# Nanobody edits against beta-hydroxyacyl-ACP dehydratase

The target is beta-hydroxyacyl-ACP dehydratase from Gammaproteobacteria.

Target sequence: MDFRVPADHPSLPGHFPGRPVVPGVVLLDRVLEAIEAEGAPVGALRLPQAKFLRPLLPEETARIELQTQERRWRFRIFRGDELIASGEVAAE

Starting nanobody, numbered sequentially like the target: EVQLVESGGGLVQPGRSLTLSCAASGFISSFNTVGWYRQAPGKQRELVAAIISGRLLYADSVKGRFTISRDNAKNSIYLQMNSLRPEDTALYYCAAGNPNSTSEYWGQGTQVTVSS

Folding the sequences together gives this model.
């Protein structure tokens, strides 16, 4: 799954420029969206591991790769060929 | 401008409970993503619990012991921490943001120390 997060305008709600990088929870939101596209789990999810190795800037294209094993999803997020984040999500 | 202020940290014995609170100066209901992070000395910051666009997500090390909640009427985010262990010792931060934005707001943190 490819995605991109647009840059914020400095004068919009919140009064201020956010950070110039895409937050980790935004990356996780996209991972959860990709998992739901394969068959949505119900209930709370576990995050056994999440590593945020390099920042993703606004307007940069990222790509999510999932490896699904029953109730576990290993994810890797790339910018081009560079790994920027990785981890695992598990149901229940 | 949104400011987040954590409270409720302290020194407690193993096996006890604490409730962390995070008060927001703006409307917390305008954020789809809220969460708690922690950082122990010498370690990287890690996600503890989050509500991400309506989905609950917990670190494996805290599942079953910690519960995140939000109360939009009180403009607050909470972390109920039960059965505390020495390895839960860390500076705990709340954070809030939106999935279609790079804006993210952080508190200054509250210290939790679990020791005999």
């Amino acid at each position: 799954m490819d995605f991109r997060v647009p840059a914020d305008h400095p004068s919009l709600p919140g009064h201020f420029p956010g950070r110039p990088v895409v937050p980790g929870v935004v990356l996780l939101d996209r991972v959860l969206e990709a998992i739901e596209a394969e068959g949505a789990p119900v209930g709370a999810l576990r995050l056994p591991q999440a590593k945020f190795l390099r920042p993703l800037l606004p307007e940069e294209t990222a790509r999510i790769e999932l490896q699904t094993q029953e109730r576990r999803w290993r994810f890797r997020i790339f910018r081009g060929d560079e790994l920027i984040a990785s981890g695992e999500v598990a149901a229940e | 401008e949104v400011q987040l202020v954590e409270s409720g940290g302290g020194l407690v014995q193993p096996g006890r409970s604490l409730t962390l609170s995070c008060a927001a100066s703006g409307f917390i209901s305008s954020f789809n993503t809220v969460g708690w992070y922690r950082q122990a000395p010498g370690k990287q910051r890690e996600l503890v619990a989050a509500i991400i666009s309506g989905r609950l997500l917990y670190a494996d090390s805290v599942k079953g012991r910690f519960t995140i909640s939000r109360d939009n009427a009180k403009n607050s985010i909470y972390l109920q921490m039960n059965s505390l262990r020495p390895e839960d010792t860390a500076l705990y931060y709340c954070a809030a943001g939106n999935p279609n934005s790079t804006s993210e707001y952080w508190g200054q943190g509250t210290q939790v120390t679990v020791s005999s």

All structures and outcomes here are computed predictions, not laboratory measurements.

## The CDR2 strand and neighbouring loops

Problem: Binder Leu57 rests against target Leu45 and Leu47, binder Tyr58 pairs with their backbone, and binder Ser103 hydrogen-bonds to target Asp8. Which way do L57Y, Y58L and S103R shift affinity?

Solution: Sharply downward in the prediction, so the starting design stays. No reliable pose emerges, but bulkier residues at 57 and 103 may crowd the interface.

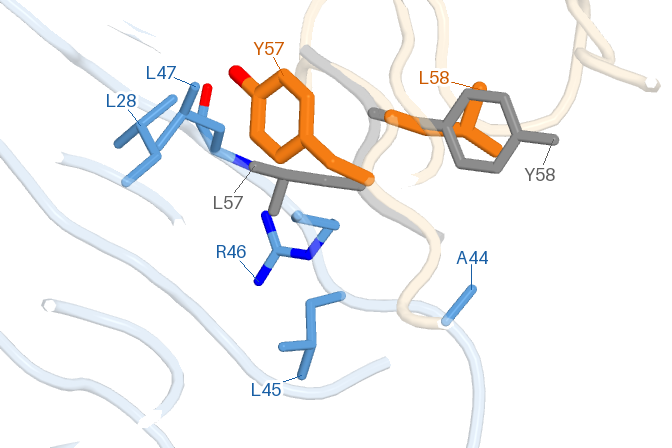
L57Y and Y58L overlaid on the earlier pose near target Leu45 and Leu47, with old side chains gray, new ones orange and target residues blue. Each close-up shows one of several predicted models, with close polar atoms joined by dashes; the text goes by what most predictions agree on, which may be fewer bonds.

Problem: Binder Arg55 forms salt bridges with target Asp29 and Glu36, binder Leu56 touches target Ala44, and binder Asn100 hydrogen-bonds to target Arg30. Would R55Y, L56M and N100T be an upgrade?

Solution: No, a predicted downgrade. The variant's placement is uncertain, though losing the positive charge plausibly contributes.

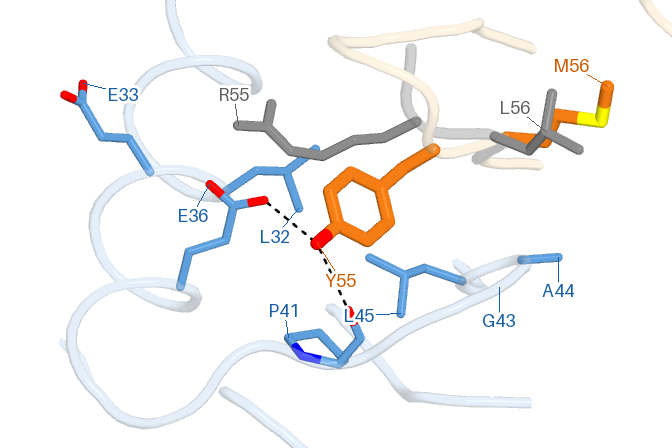
R55Y and L56M near target Glu36 and Ala44.

Problem: Binder Thr102 hydrogen-bonds to target Asp8 and Arg19, while binder Glu104 lies against target Pro23. Do T102P and E104I reduce affinity?

Solution: Yes, predicted affinity falls steeply, with no dependable pose. Proline lacks both a hydroxyl and a backbone NH, which may matter in this sequence context.

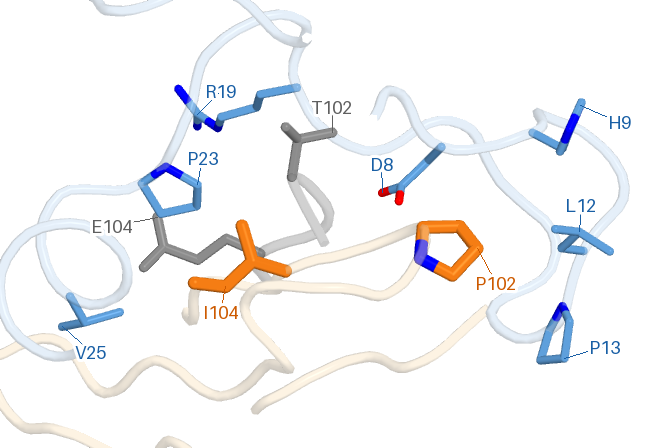
T102P and E104I overlaid on the earlier pose near target Asp8 and Pro23.

Problem: Binder Thr33 touches target Val25, binder Arg55 bridges target Asp29 and Glu36, and binder Ser101 hydrogen-bonds to target Asp8. If built, would a T33G, R55L and S101N variant beat the best design so far?

Solution: Probably not; it is expected to fall short. Lost packing and charge are possible causes, without a trustworthy structure to check.

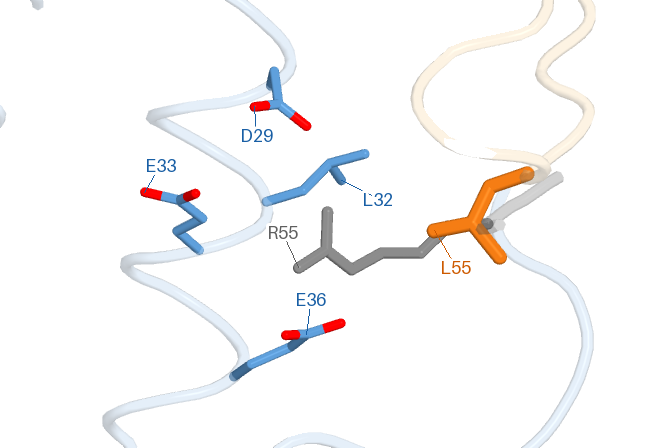
R55L near target Asp29 and Glu36.

Problem: Binder Ser53 and Arg55 both engage target Asp29, and binder Leu56 pairs with the backbone of target Leu45. Do S53T, R55K and L56Y bring a gain in affinity?

Solution: No, computed affinity drops and the pose is unresolved. Keeping a positive charge at 55 is apparently insufficient alongside these edits.

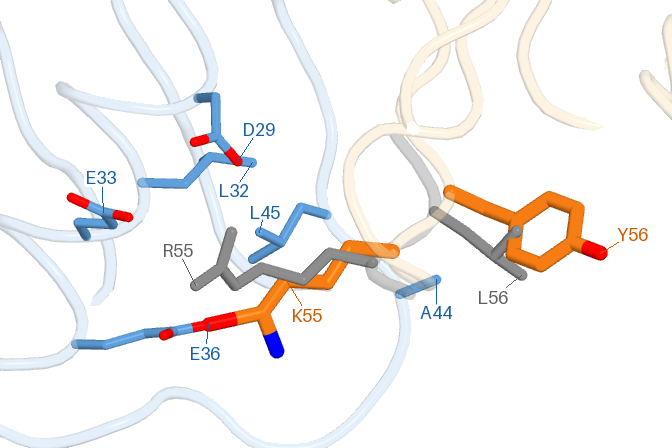
R55K and L56Y near target Asp29, Glu36 and Leu45.

Problem: Binder Thr102 nestles among target Val21, Val22, Pro23 and Pro58. What is the verdict on T102Y: tighter, looser or the same?

Solution: Looser, by prediction. The geometry is uncertain, but the ring may be too large for this niche.

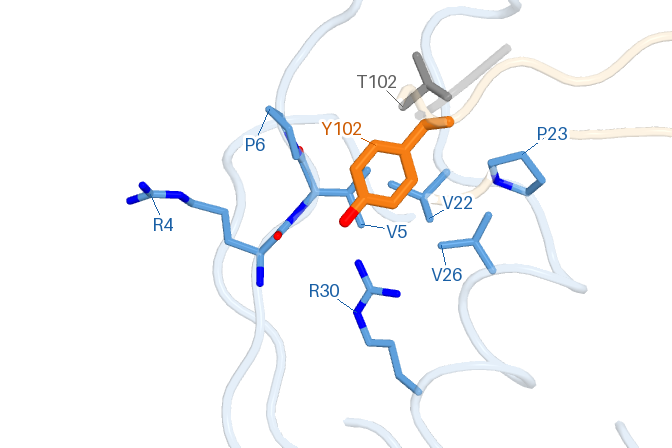
T102Y overlaid on the earlier pose near target Val22 and Pro23.

Problem: Binder Leu57 and Tyr58 run alongside target Leu45 and Leu47, and binder Asn100 bonds to target Arg30. In which direction do L57D, Y58F and N100D move affinity?

Solution: Downward; modelled affinity drops greatly, and no pose is convincing. Placing aspartate's charge against leucines is a likely cost, though it is not tested alone.

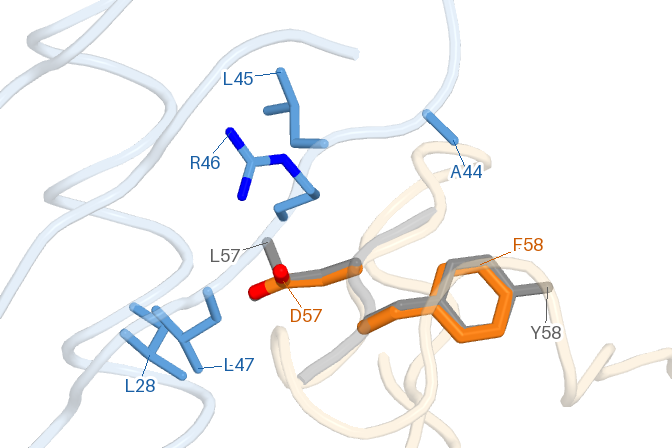
L57D and Y58F overlaid on the earlier pose near target Leu45 and Leu47.

## Around CDR3

Problem: Binder Thr102 hydrogen-bonds to the backbone of target Arg19. Suppose T102I is swapped in: is that an upgrade?

Solution: No, a computed downgrade, without a settled pose. Isoleucine keeps threonine's branching, so its extra bulk or missing hydroxyl may be responsible.

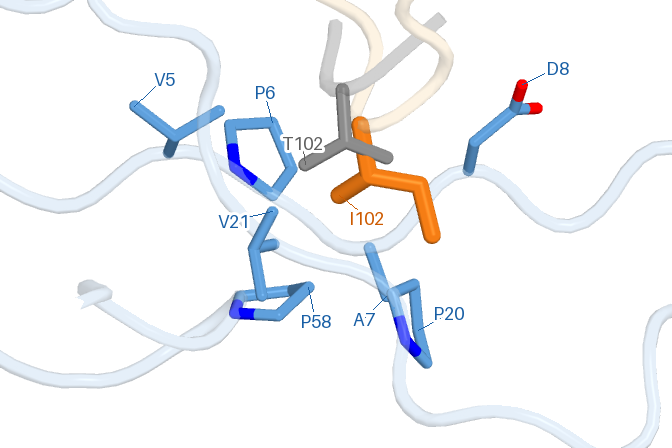
T102I near target Asp8, Val21 and Pro58.

Problem: Binder Glu104 leans on target Pro23. Does E104R reduce affinity?

Solution: Yes, in the prediction, and the starting design remains the best so far. The pose is unreliable, but repulsion from nearby target Arg19 is conceivable.

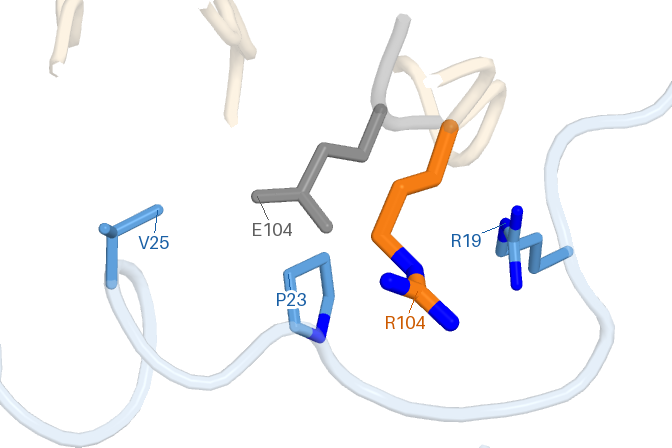
E104R overlaid on the earlier pose near target Arg19 and Pro23.

Problem: Binder Pro99 contacts target Asp29 and Arg30, binder Thr102 bonds to target Asp8 and Arg19, and binder Glu104 touches target Pro23. Would a variant built with P99S, T102P and E104I beat the best design so far?

Solution: Most likely yes, by a large predicted margin, and all three edits carry forward. Binder Ser99 adds a hydrogen bond to target Asp29 and keeps the backbone bond to target Arg30. Binder Pro102 sits against target Asp8 and Pro58, and binder Ile104 against target Pro23. Elsewhere, binder Leu57 gains contact with target Arg46.

T102P and E104I fare badly without P99S, so that edit makes the difference here, perhaps through its new bond or a freer backbone. Its effect alone is untested.

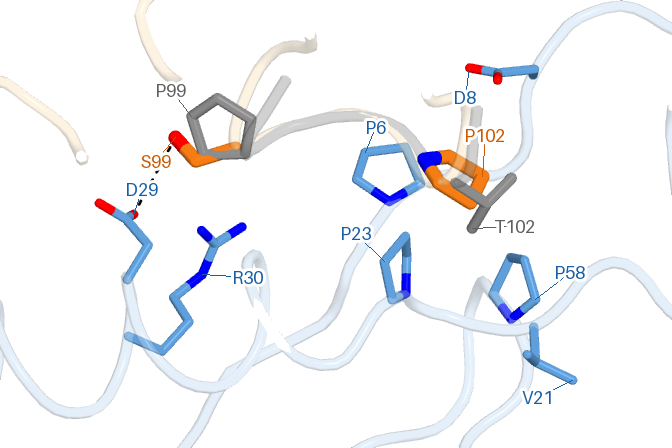
T102P and P99S near target Asp8, Asp29 and Pro58.

Problem: Binder Asn100 hydrogen-bonds to target Arg30. Is N100G a gain-of-affinity edit?

Solution: No, it greatly reduces predicted affinity. Glycine only grazes target Val5, Pro6 and Arg30, although binder Tyr105 gains contact with target Pro13. The lost bond and a floppier loop probably outweigh that addition.

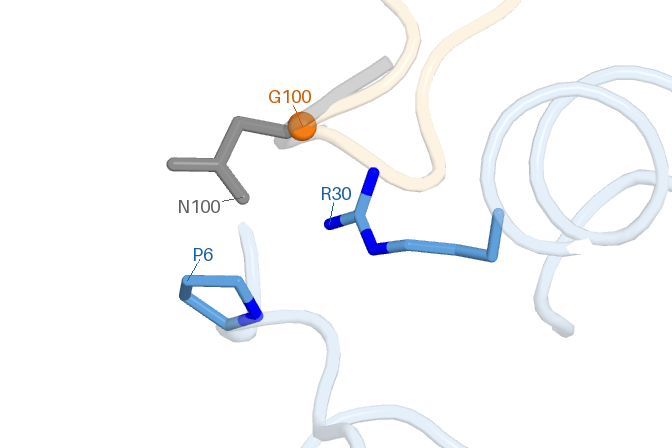
N100G near target Pro6 and Arg30.

Problem: Binder Leu57 lies along target Leu45, Arg46 and Leu47, binder Ala59 brushes target Leu47, and binder Pro102 meets target Asp8 and Pro58. With L57M, A59V and P102S, is binding tighter, looser or the same?

Solution: Much looser, as modelled. Methionine contacts target Leu32 and Leu47, valine remains marginal, and serine only skims its niche. Binder Tyr37 gains contact with target Val25, but binder Ser101 loses its bond to target Asp8, suggesting a poorly seated CDR3.

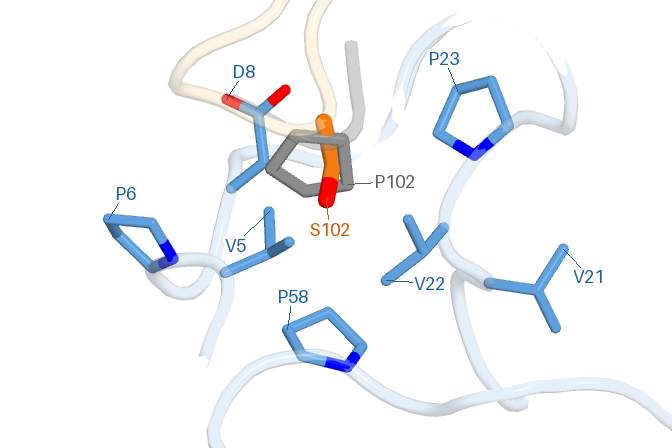
P102S near target Asp8, Pro23 and Pro58.

## The target helix and adjoining loops

Problem: Binder Ile52 presses against target Val25, Asp29 and Leu32, and binder Ser101 bonds to target Asp8. Which way do I52K and S101N shift affinity?

Solution: Far downward, by prediction. No firm pose results, but lysine may be a poor fit for this partly hydrophobic patch.

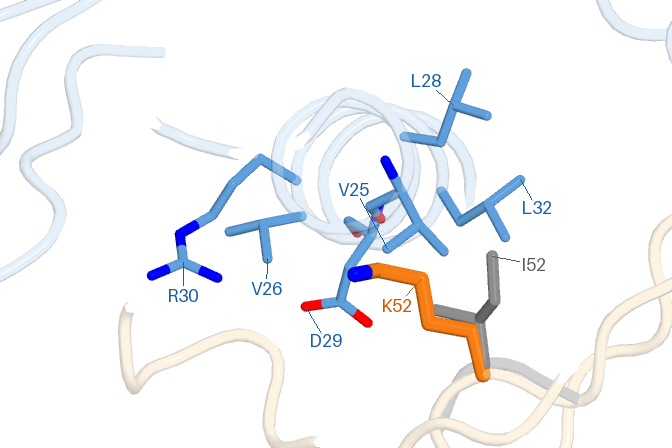
I52K overlaid on the earlier pose near target Val25, Asp29 and Leu32.

Problem: Binder Ser99 bonds to target Asp29, and binder Pro102 touches target Asp8 and Pro58. Would swapping in S99P and P102V be an upgrade?

Solution: No, a large predicted downgrade. Valine makes a backbone bond to target Asp8 and contacts target Val22, Pro23 and Pro58, but the bond from position 99 to target Asp29 disappears. This fits an important role for serine without isolating it.

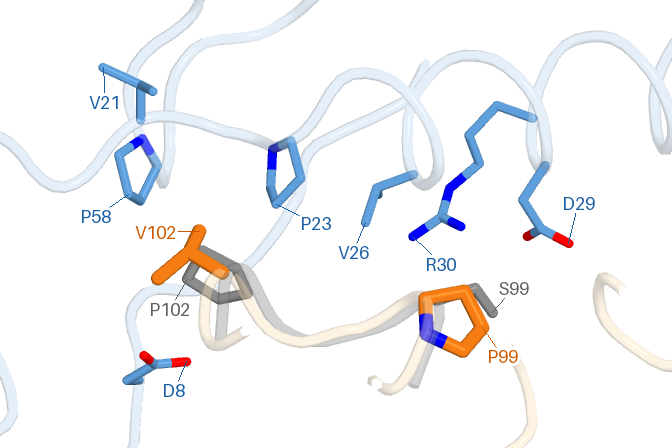
P102V and S99P near target Asp8 and Asp29.

Problem: Binder Thr33 and Ile52 touch target Val25, and binder Arg55 forms a salt bridge with target Glu36. Do T33Y, I52W and R55I reduce affinity?

Solution: Yes, computed affinity falls sharply, leaving no credible pose. Large rings may crowd the helix, and isoleucine cannot keep the salt bridge.

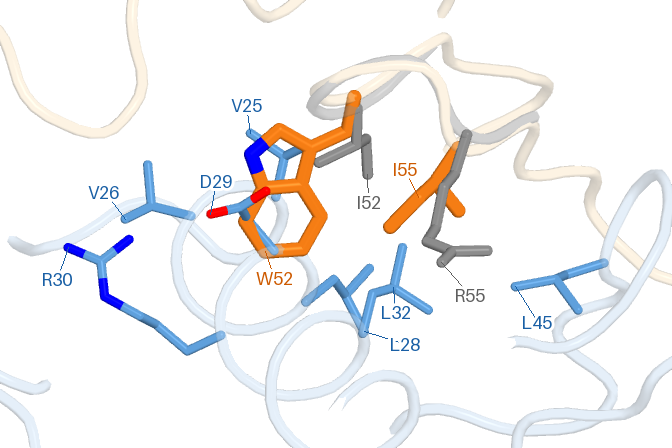
I52W and R55I overlaid on the earlier pose near target Val25 and Leu32.

Problem: Binder Gly97 has no steady target contact, and binder Ser103 hydrogen-bonds to target Asp8. If built, would a G97A and S103T variant beat the best design so far?

Solution: Most likely yes; predicted binding improves, and both edits are kept. Alanine lightly touches target Val25, and threonine retains the bond. Binder Asn32, Tyr37 and Pro102 gain contacts with target Asp29, Val25 and Ala7, respectively. The added methyl groups may help seat the loop, but their contributions cannot be separated.

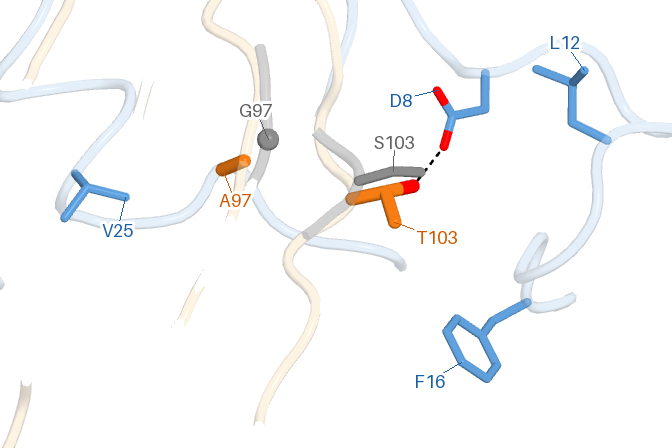
S103T and G97A near target Asp8, Phe16 and Val25.

Problem: Binder Thr33 rests on target Val25. Is T33I a gain-of-affinity edit?

Solution: Yes, predicted affinity improves, and the edit is kept. Isoleucine reaches both target Val25 and Val26. The better hydrophobic match probably outweighs the loss of binder Asn32's hydrogen bond to target Asp29.

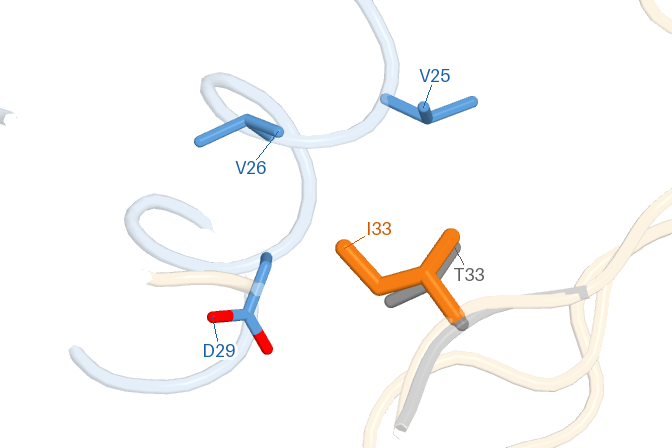
T33I near target Val25, Val26 and Asp29.

## The whole interface

The best design overall carries T33I, G97A, P99S, T102P, S103T and E104I, and is predicted to bind far better than the start.

Final sequence: EVQLVESGGGLVQPGRSLTLSCAASGFISSFNIVGWYRQAPGKQRELVAAIISGRLLYADSVKGRFTISRDNAKNSIYLQMNSLRPEDTALYYCAAANSNSPTIYWGQGTQVTVSS

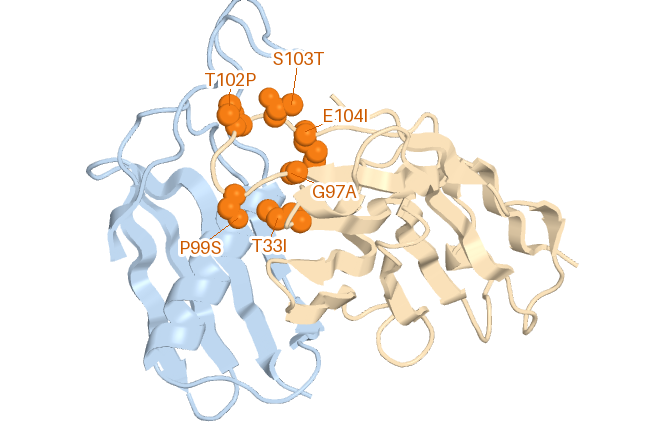
The final complex, with the target pale blue, the binder pale orange and changed side chains as orange spheres.

Against the target helix, the predictions favor isoleucine at binder positions 33 and 52, serines at 53 and 99 bonding to target Asp29, and arginine at 55 facing target Glu36. Along target Leu45 to Leu47, they favor keeping the backbone pairing of binder Leu56 and Tyr58, with leucine between them. Binder Asp60, never edited, adds a salt bridge to target Arg46.

In CDR3, they favor asparagine at 100 and small hydroxyl side chains at 101 and 103 for target Asp8, with Thr103 arriving alongside Ala97 in the binder. Binder Pro102 and Ile104 suit the target's proline-rich loops, but the pair is favored only with binder Ser99.

The predictions disfavor glycine at 100 and, in the starting loop, tyrosine or isoleucine at 102 and arginine at 104. Charges at 52 or 57, large rings against the helix and replacing binder Arg55 also look unfavorable, although that evidence comes only from combined edits.